Client: The target is DsrF, an intracellular sulfur oxidation protein from Shewanella, or possibly one domain of it.

Its sequence: MKKICVIFRKSPIGNTSSREGLDFAMLSASFEQEVSIIFTDEAVLHLLPEQQPELVGSKDYLSTFKALSLYDIDTVLVCQNSAVQFGITSKDFNFEAELASEKHIQTLIQQSNEVVVY

The starting nanobody: QVQLVESGGGLVQPGGSLRLSCAASGFDLELYFMNWVRQPPGKGLEWVSAISPSSSFTMYADSVEGRFTIIRDNDKKMVYLQMTSLKTEDTAVYYCARVPGDHKRLLRGEFIPEGQGTQVTVSS

In silico complex, binder last:
């Protein structure tokens, strides 16, 4: 069993990398890998509720992050420094996640067999 | 309730082509890996192919790779299997399935077909 850390760094708005990263995380978990997810930088915006779903014209792909437990992905960290920068607290979280210190994130990365960034 | 309705099977000669369809309802298709599995005559279930929720990853059993293509359309709630260069060994009932994509779990019987399946018969 490999320990895989998937790091999201990009905003959910204006790019498709988050969809690919979510698919990779779910694929890895489906092949019995231990998957952890980190949201950092602009990707912390994923934790905010969708505000204008009607304008997209399709189902909000952000709601798919709510299905992480379906794939047994239970370690979901949000960089505390990035969350502070964007004014986000755990009360705002759209799905289950944990605020994490820089030290906690570094330890998780250090313990991982693979780290992939999206 | 959850429904998966397979269609598009039939009798075809070796070397022929078929396109199978799977209509999904009663659940959020876009959250799931979708699979094709098949049951050859007198045998257990055999995993064929899988596709990730956003189509970023596709996977195929060695026996069908290069001949079969899995496609999904989340807006239309459809999954397809395009089959080409069909062989007599491809004769089976084909099912679509929503299972997280560990085909070893599928082979251990953790996968249960939810539809009636569609018969593909490849014969001279």
């Amino acid at each position: 069993m490999k320990k895989i850390c998937v790091i999201f760094r990009k905003s959910p708005i204006g790019n498709t990398s988050s969809r690919e990263g979510l698919d990779f995380a779910m694929l890895s978990a489906s092949f019995e890998q231990e998957v952890s997810i980190i949201f950092t930088d602009e990707a912390v915006l994923h934790l905010l509720p969708e505000q204008q779903p009607e304008l997209v014209g399709s189902k909000d792909y952000l709601s798919t992050f709510k299905a992480l437990s379906l794939y047994d992905i239970d370690t979901v960290l949000v960089c505390q420094n990035s969350a502070v920068q964007f004014g986000i607290t755990s009360k705002d979280f759209n799905f289950e996640a944990e605020l994490a210190s820089e030290k906690h994130i570094q330890t998780l990365i250090q313990q991982s067999n693979e780290v992939v960034v999206y | 309730q959850v429904q998966l309705v397979e269609s598009g099977g039939g009798l075809v000669q070796p070397g022929g082509s078929l396109r199978l369809s799977c209509a999904a309802s009663g659940f959020d298709l876009e959250l799931y890996f979708m699979n094709w599995v098949r049951q050859p005559p007198g045998k257990g279930l055999e995993w064929v192919s899988a596709i990730s929720p956003s189509s970023s990853f596709t996977m195929y059993a060695d026996s069908v790779e290069g001949r079969f293509t899995i496609i999904r359309d989340n807006d239309k709630k459809m999954v397809y299997l395009q089959m080409t260069s069909l062989k007599t060994e491809d004769t089976a009932v084909y099912y679509c399935a929503r299972v997280p994509g560990d085909h070893k779990r599928l082979l251990r019987g953790e996968f249960i077909p939810e539809g009636q399946g569609t018969q593909v018969t490849v014969s001279s």

Where does the nanobody sit?

Consultant: On a mostly helical surface, where the target's acidic D23 and loop residue E32 accompany the hydrophobic F24, M26, L27, F31 and Y71. Numbering is sequential along each chain, with no antibody scheme. All structures and binding effects here are computed, and none is measured.

Client: Binder S56 lies against target D23, hydrogen bonding to it through both backbone and side chain. Tell me whether S56N affects binding.

Consultant: It seems to: predicted binding weakens sharply against the parent, meaning the best design so far. The mutant has no reliable placement, so its contacts are unknown. Asparagine may be too long to reproduce serine's close fit with the carboxylate.

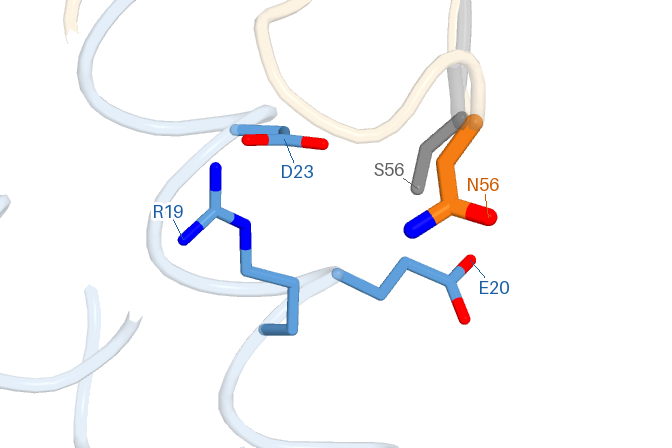
S56N near target R19, E20 and D23, with the old side chain gray, the new one orange and target residues blue. The close-ups each come from a single predicted structure, whose polar contacts are dashed; the discussion ignores those that don't recur across predictions.

Client: Binder F33 touches target M26, L27 and Y71, with a backbone hydrogen bond to Y71. Does F33W do anything to binding at all?

Consultant: Yes, it is predicted to weaken it greatly, and no dependable bound arrangement emerges. The larger indole probably crowds this part of the interface.

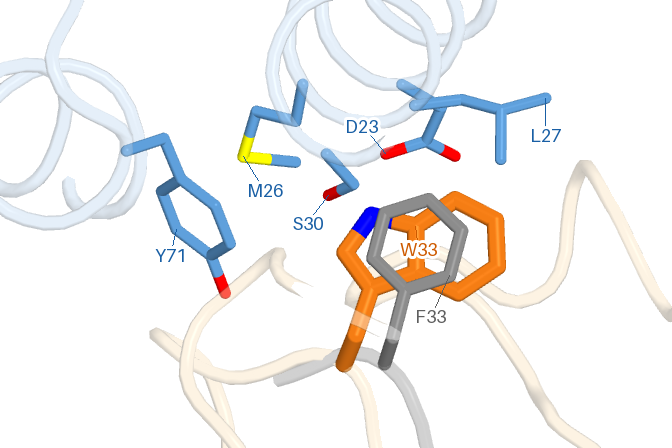
F33W beside target M26, L27, S30 and Y71.

Client: Binder S54 hydrogen bonds to target D23 through backbone and side chain. Summarise the consequence of S54R.

Consultant: Reduced binding, as modelled, with the nanobody's position left uncertain. Arginine might seem a natural partner for D23, but target R19 is also nearby and may repel another positive charge.

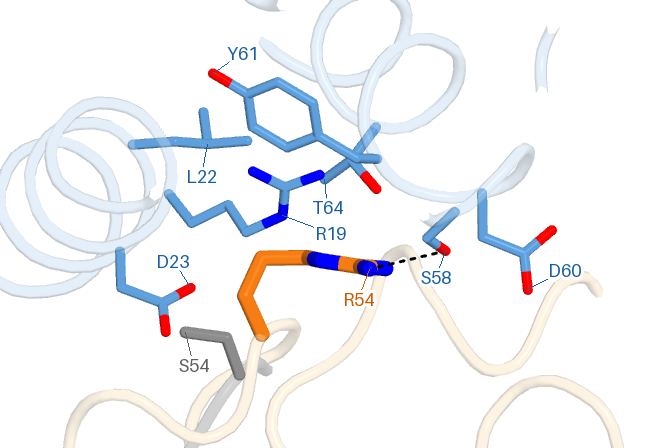
S54R among target R19, D23, D60, Y61 and T64.

Client: Binder D102 makes no lasting contact with the target. How does D102G fare against the parent?

Consultant: It fares worse in the predictions and has no clear docking. Contacts don't explain this, though glycine could loosen the long loop that carries it.

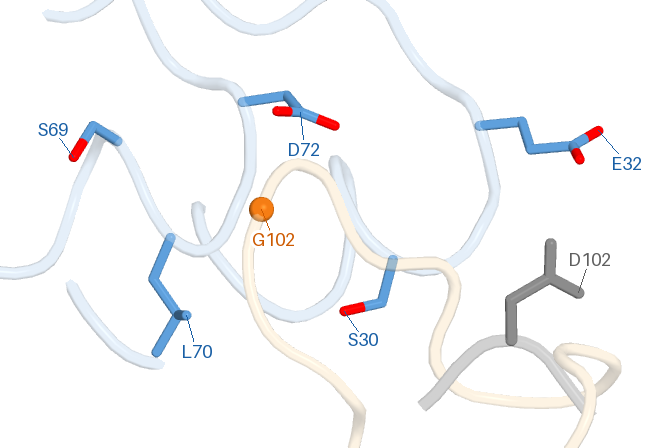
D102G laid onto the parent's pose, with target S30, E32, L70 and D72.

Client: Binder F57 rests against target D23, F24 and L27. What's the verdict on F57M?

Consultant: Unfavourable, with weaker predicted binding. The complex is too uncertain to assign new contacts. Methionine is still hydrophobic, but its flexible chain probably substitutes poorly for a broad, flat ring.

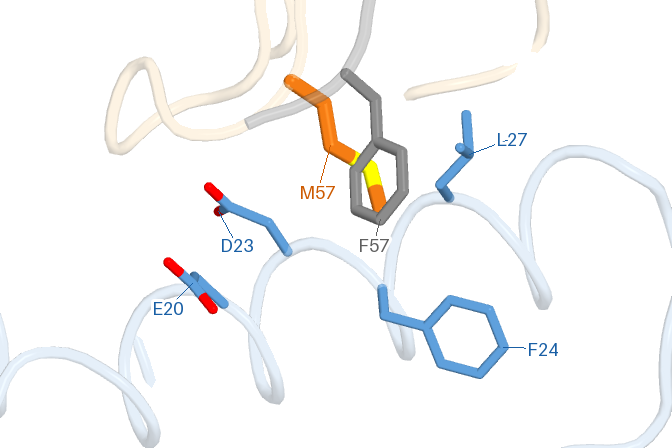
F57M facing target E20, D23, F24 and L27.

Client: F57E replaces that same ring, on target D23, F24 and L27, with an acid. Can this mutant out-bind the parent?

Consultant: No, it is predicted to fall far short, with no settled position on the target. Besides removing the ring, it likely brings negative charge close to target E20 and D23.

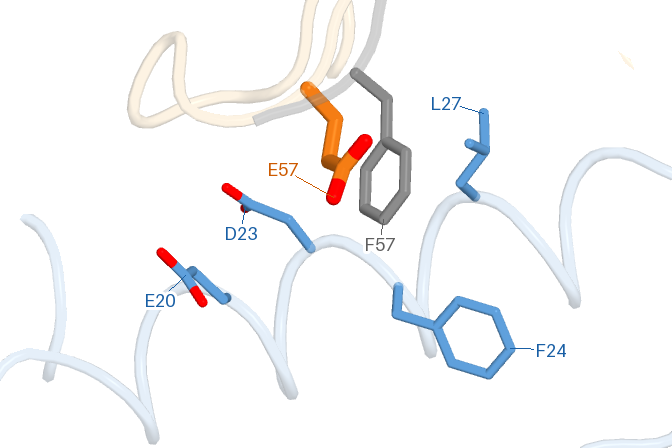
F57E with target E20, D23, F24 and L27.

Client: Back to binder S54 and its hydrogen bonds to target D23. Tell me whether S54Y affects binding.

Consultant: It seems to: computed binding improves, and this mutant becomes the parent. Y54 keeps the backbone bond to D23, lies against target R19, D23, M26 and Y61, and hydrogen bonds to T64. Binder S55 also gains a backbone bond to D23. The ring apparently covers surface that serine cannot reach, outweighing the lost side-chain bond.

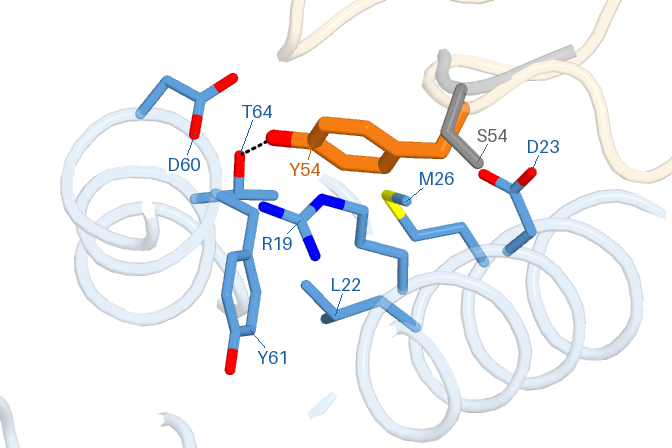
S54Y among target R19, D23, M26, Y61 and T64.

Client: Binder P53 sits against target M26. Does P53K do anything to binding?

Consultant: Yes, it weakens predicted binding severely, leaving no trustworthy picture of the complex. Proline may hold its loop in shape around target D23, and a charged lysine is an unlikely partner for M26.

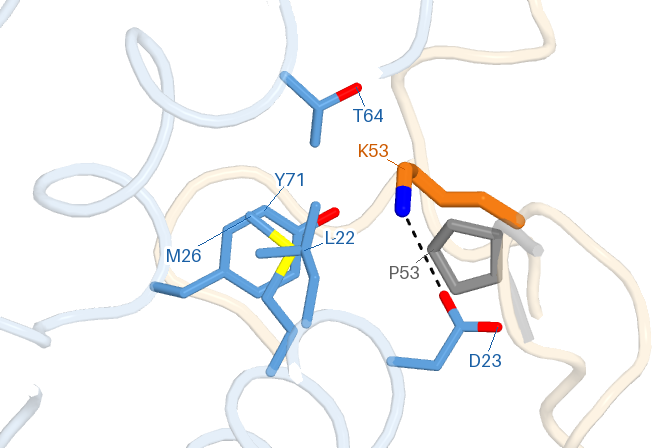
P53K near target L22, D23, M26, T64 and Y71.

Client: In this parent, binder K104 touches target D72 and forms a salt bridge with it. Summarise the consequence of K104R.

Consultant: Essentially unaltered binding is predicted, so the parent keeps lysine. R104 has no persistent target contact, which suggests that the salt bridge contributes little, as is common for charge pairs exposed to water.

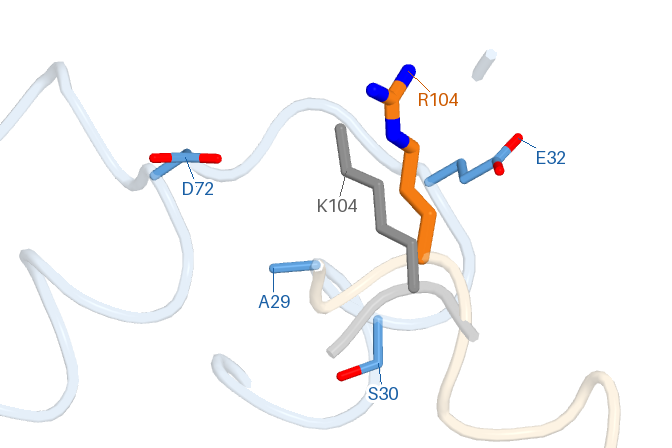
K104R alongside target A29, S30, E32 and D72.

Client: P53F puts an aromatic ring where the binder's proline meets target M26. How does it fare against the parent?

Consultant: Far worse, by prediction, and its placement is unresolved. Phenylalanine ordinarily suits methionine, so hydrophobicity alone seems insufficient here. Proline's compactness or backbone constraint may be what counts.

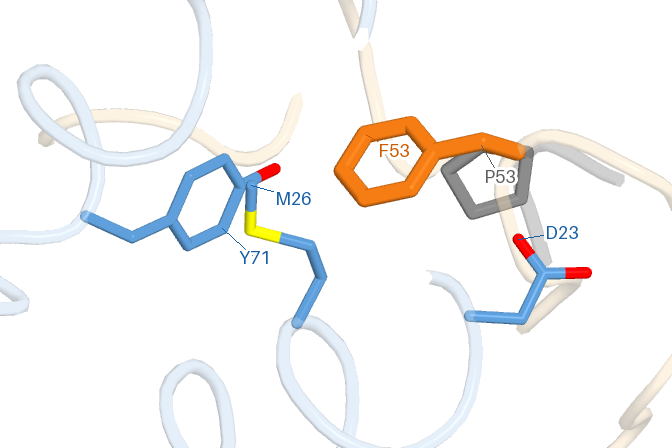
P53F beside target D23, M26 and Y71.

Client: Binder L107 leans on target F31. What's the verdict on L107R?

Consultant: Neutral. Expected binding is about unchanged, and leucine stays. R107 finds no regular partner, and the salt bridge from binder K104 to target D72 also disappears. Both contacts appear dispensable in this parent.

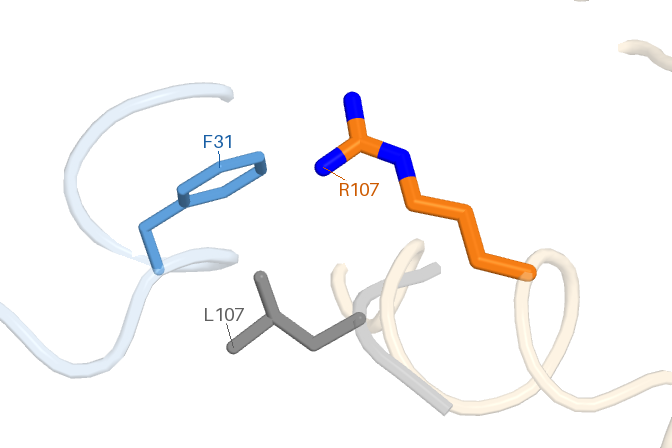
L107R and target F31, with the old binder laid onto the new pose.

Client: Binder Y54 contacts target R19, D23, M26 and Y61, with hydrogen bonds to D23 and T64. Can Y54K out-bind the parent?

Consultant: No, its predicted binding falls far short, and it cannot be placed with any certainty. Together with S54R, this suggests that a long, positive side chain is unsuited to the patch beside target R19.

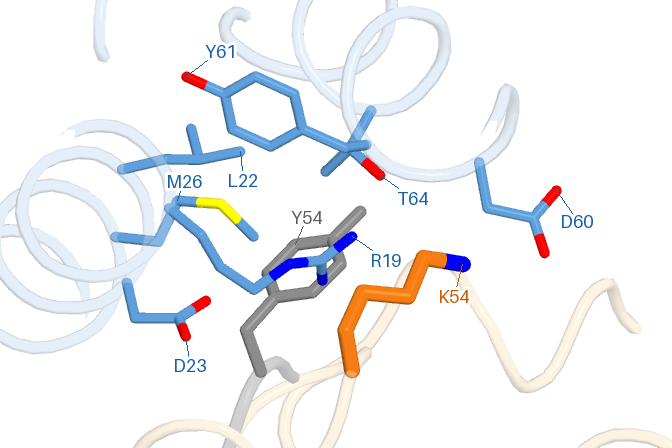
Y54K among target R19, D23, M26, Y61 and T64.

Client: Binder F57 is the ring against target D23, F24 and L27. Tell me whether F57L affects binding.

Consultant: It seems to: modelled binding drops steeply, with no well-defined complex. Since neither leucine nor methionine stands in for phenylalanine, the ring's shape probably matters beyond its hydrophobicity.

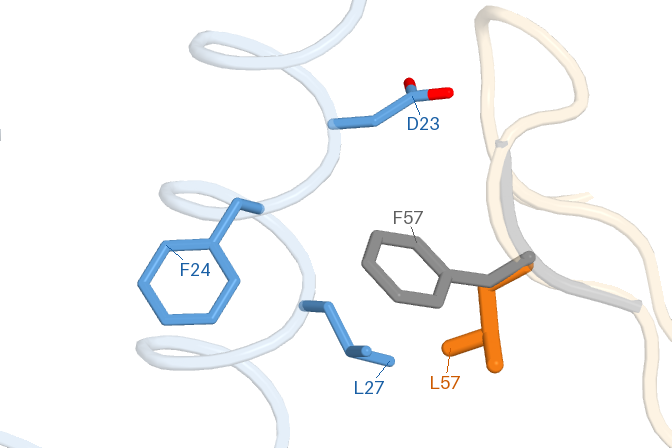
F57L laid onto the parent's pose, with target D23, F24 and L27.

Client: Binder R105 has no consistent contact with the target. Does R105S do anything at all?

Consultant: Yes, it strengthens predicted binding, and it joins S54Y in the parent. S105 touches target E32 and hydrogen bonds to it, while binder Y54 gains a hydrogen bond to the backbone of target D60. A short polar group may fit beside E32 where arginine, despite its complementary charge, does not settle.

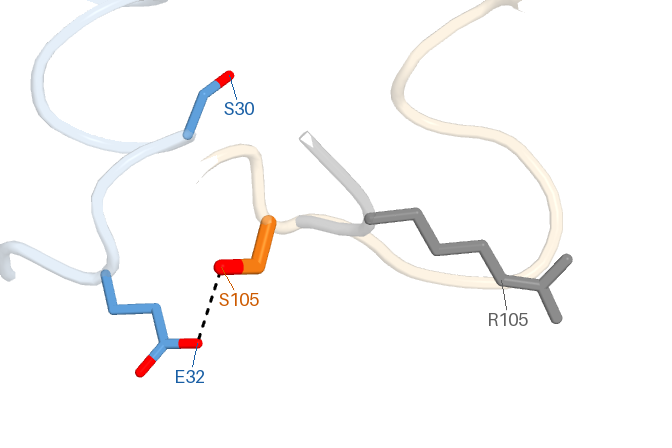
R105S next to target S30 and E32.

Client: Binder M59 lies across target L27 and F31. Summarise the consequence of M59Y.

Consultant: Greatly reduced binding, as computed. Y59 keeps L27 but loses F31. Elsewhere, binder Y54 loses its bond to target D60, binder S56 its contact with target E20, and binder K104 its salt bridge to target D72. The rigid ring may shift the whole nanobody, where methionine can bend to fit.

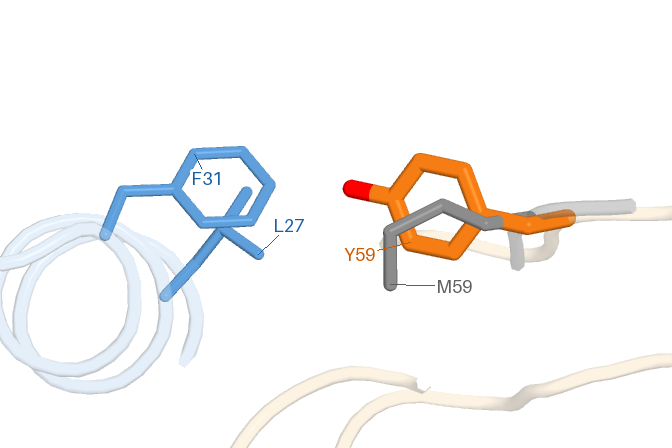
M59Y facing target L27 and F31.

Client: Binder Y54 now touches target R19, L22, D23, M26, Y61 and T64, and its hydroxyl bonds to T64 and the D60 backbone. What's the verdict on Y54F?

Consultant: Neutral, with predicted binding about the same, so tyrosine stays. F54 keeps the packing and the backbone bond to D23 but lacks the hydroxyl's bonds. The ring therefore seems to supply most of the benefit, although binder E30 also no longer sits near the like-charged target D60, which could offset a loss.

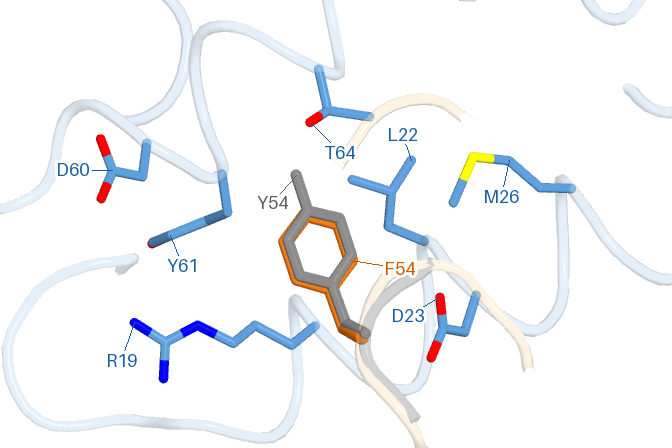
Y54F among target R19, L22, D23, M26, D60, Y61 and T64.

Client: P53L puts leucine at the binder's proline contact with target M26. Can it out-bind the parent?

Consultant: No, it falls far short in the predictions. L53 still touches M26 and adds a backbone hydrogen bond to target D23, but binder Y54 loses its packing against target R19, M26 and T64. Proline plausibly positions the neighbouring ring, which would also fit the lysine and phenylalanine results.

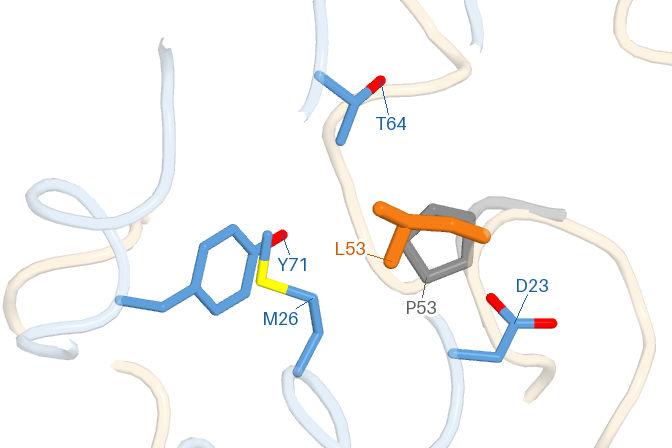
P53L near target D23, M26, T64 and Y71.

Client: Binder F33 rests on target M26, L27 and Y71. How does F33T fare against the parent?

Consultant: It is predicted to fare better, and it is carried forward. T33 touches and hydrogen bonds to target S30, with a backbone bond to Y71. Binder W47 and A50 now reach target F31, and binder P53 reaches target D23. Binder Y54 loses target M26, binder L106 loses a backbone bond with target S30, and binder E30 is no longer close to target D60. A smaller residue may let the surfaces sit closer, consistent with the setback from bulky tryptophan.

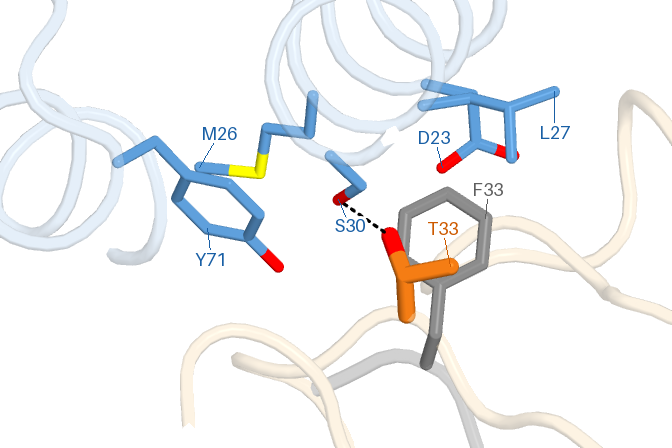
F33T beside target M26, L27, S30 and Y71.

Client: Which design ranks highest overall?

Consultant: F33T/S54Y/R105S, with far better predicted binding than the start and a confidently modelled interface.

Its sequence: QVQLVESGGGLVQPGGSLRLSCAASGFDLELYTMNWVRQPPGKGLEWVSAISPYSSFTMYADSVEGRFTIIRDNDKKMVYLQMTSLKTEDTAVYYCARVPGDHKSLLRGEFIPEGQGTQVTVSS

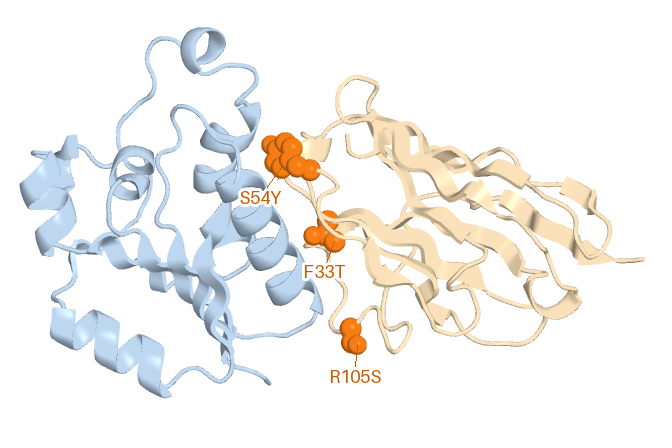
The whole F33T/S54Y/R105S complex, with the target pale blue, the binder pale orange and the mutated side chains as orange spheres.

Client: So what does this target want from a binder?

Consultant: The predictions favour a loop that surrounds target D23 with hydrogen bonds, from the side chains of binder S52 and S56 and the backbone of positions 54 to 56. They favour proline at 53, tyrosine or phenylalanine at 54 against target R19, Y61 and T64, and phenylalanine at 57 against target F24.

Next to that, they favour flexible methionine at binder 59, across target L27 and F31, and small hydroxyl-bearing residues at 33 and 105, facing target S30 and E32. Binder L31, Y32 and P100 cover the target's T64 to Y71 stretch, and binder R108 pairs with target E32, though no mutant tests these.

They disfavour extra bulk at binder 33, 56 and 59, positive charge at 54, non-aromatic residues at 57, replacing P53, and glycine at 102. Binder 104 and 107 each tolerate arginine with no predicted gain, so even near the target's acidic residues, fit appears to matter more than adding an opposite charge.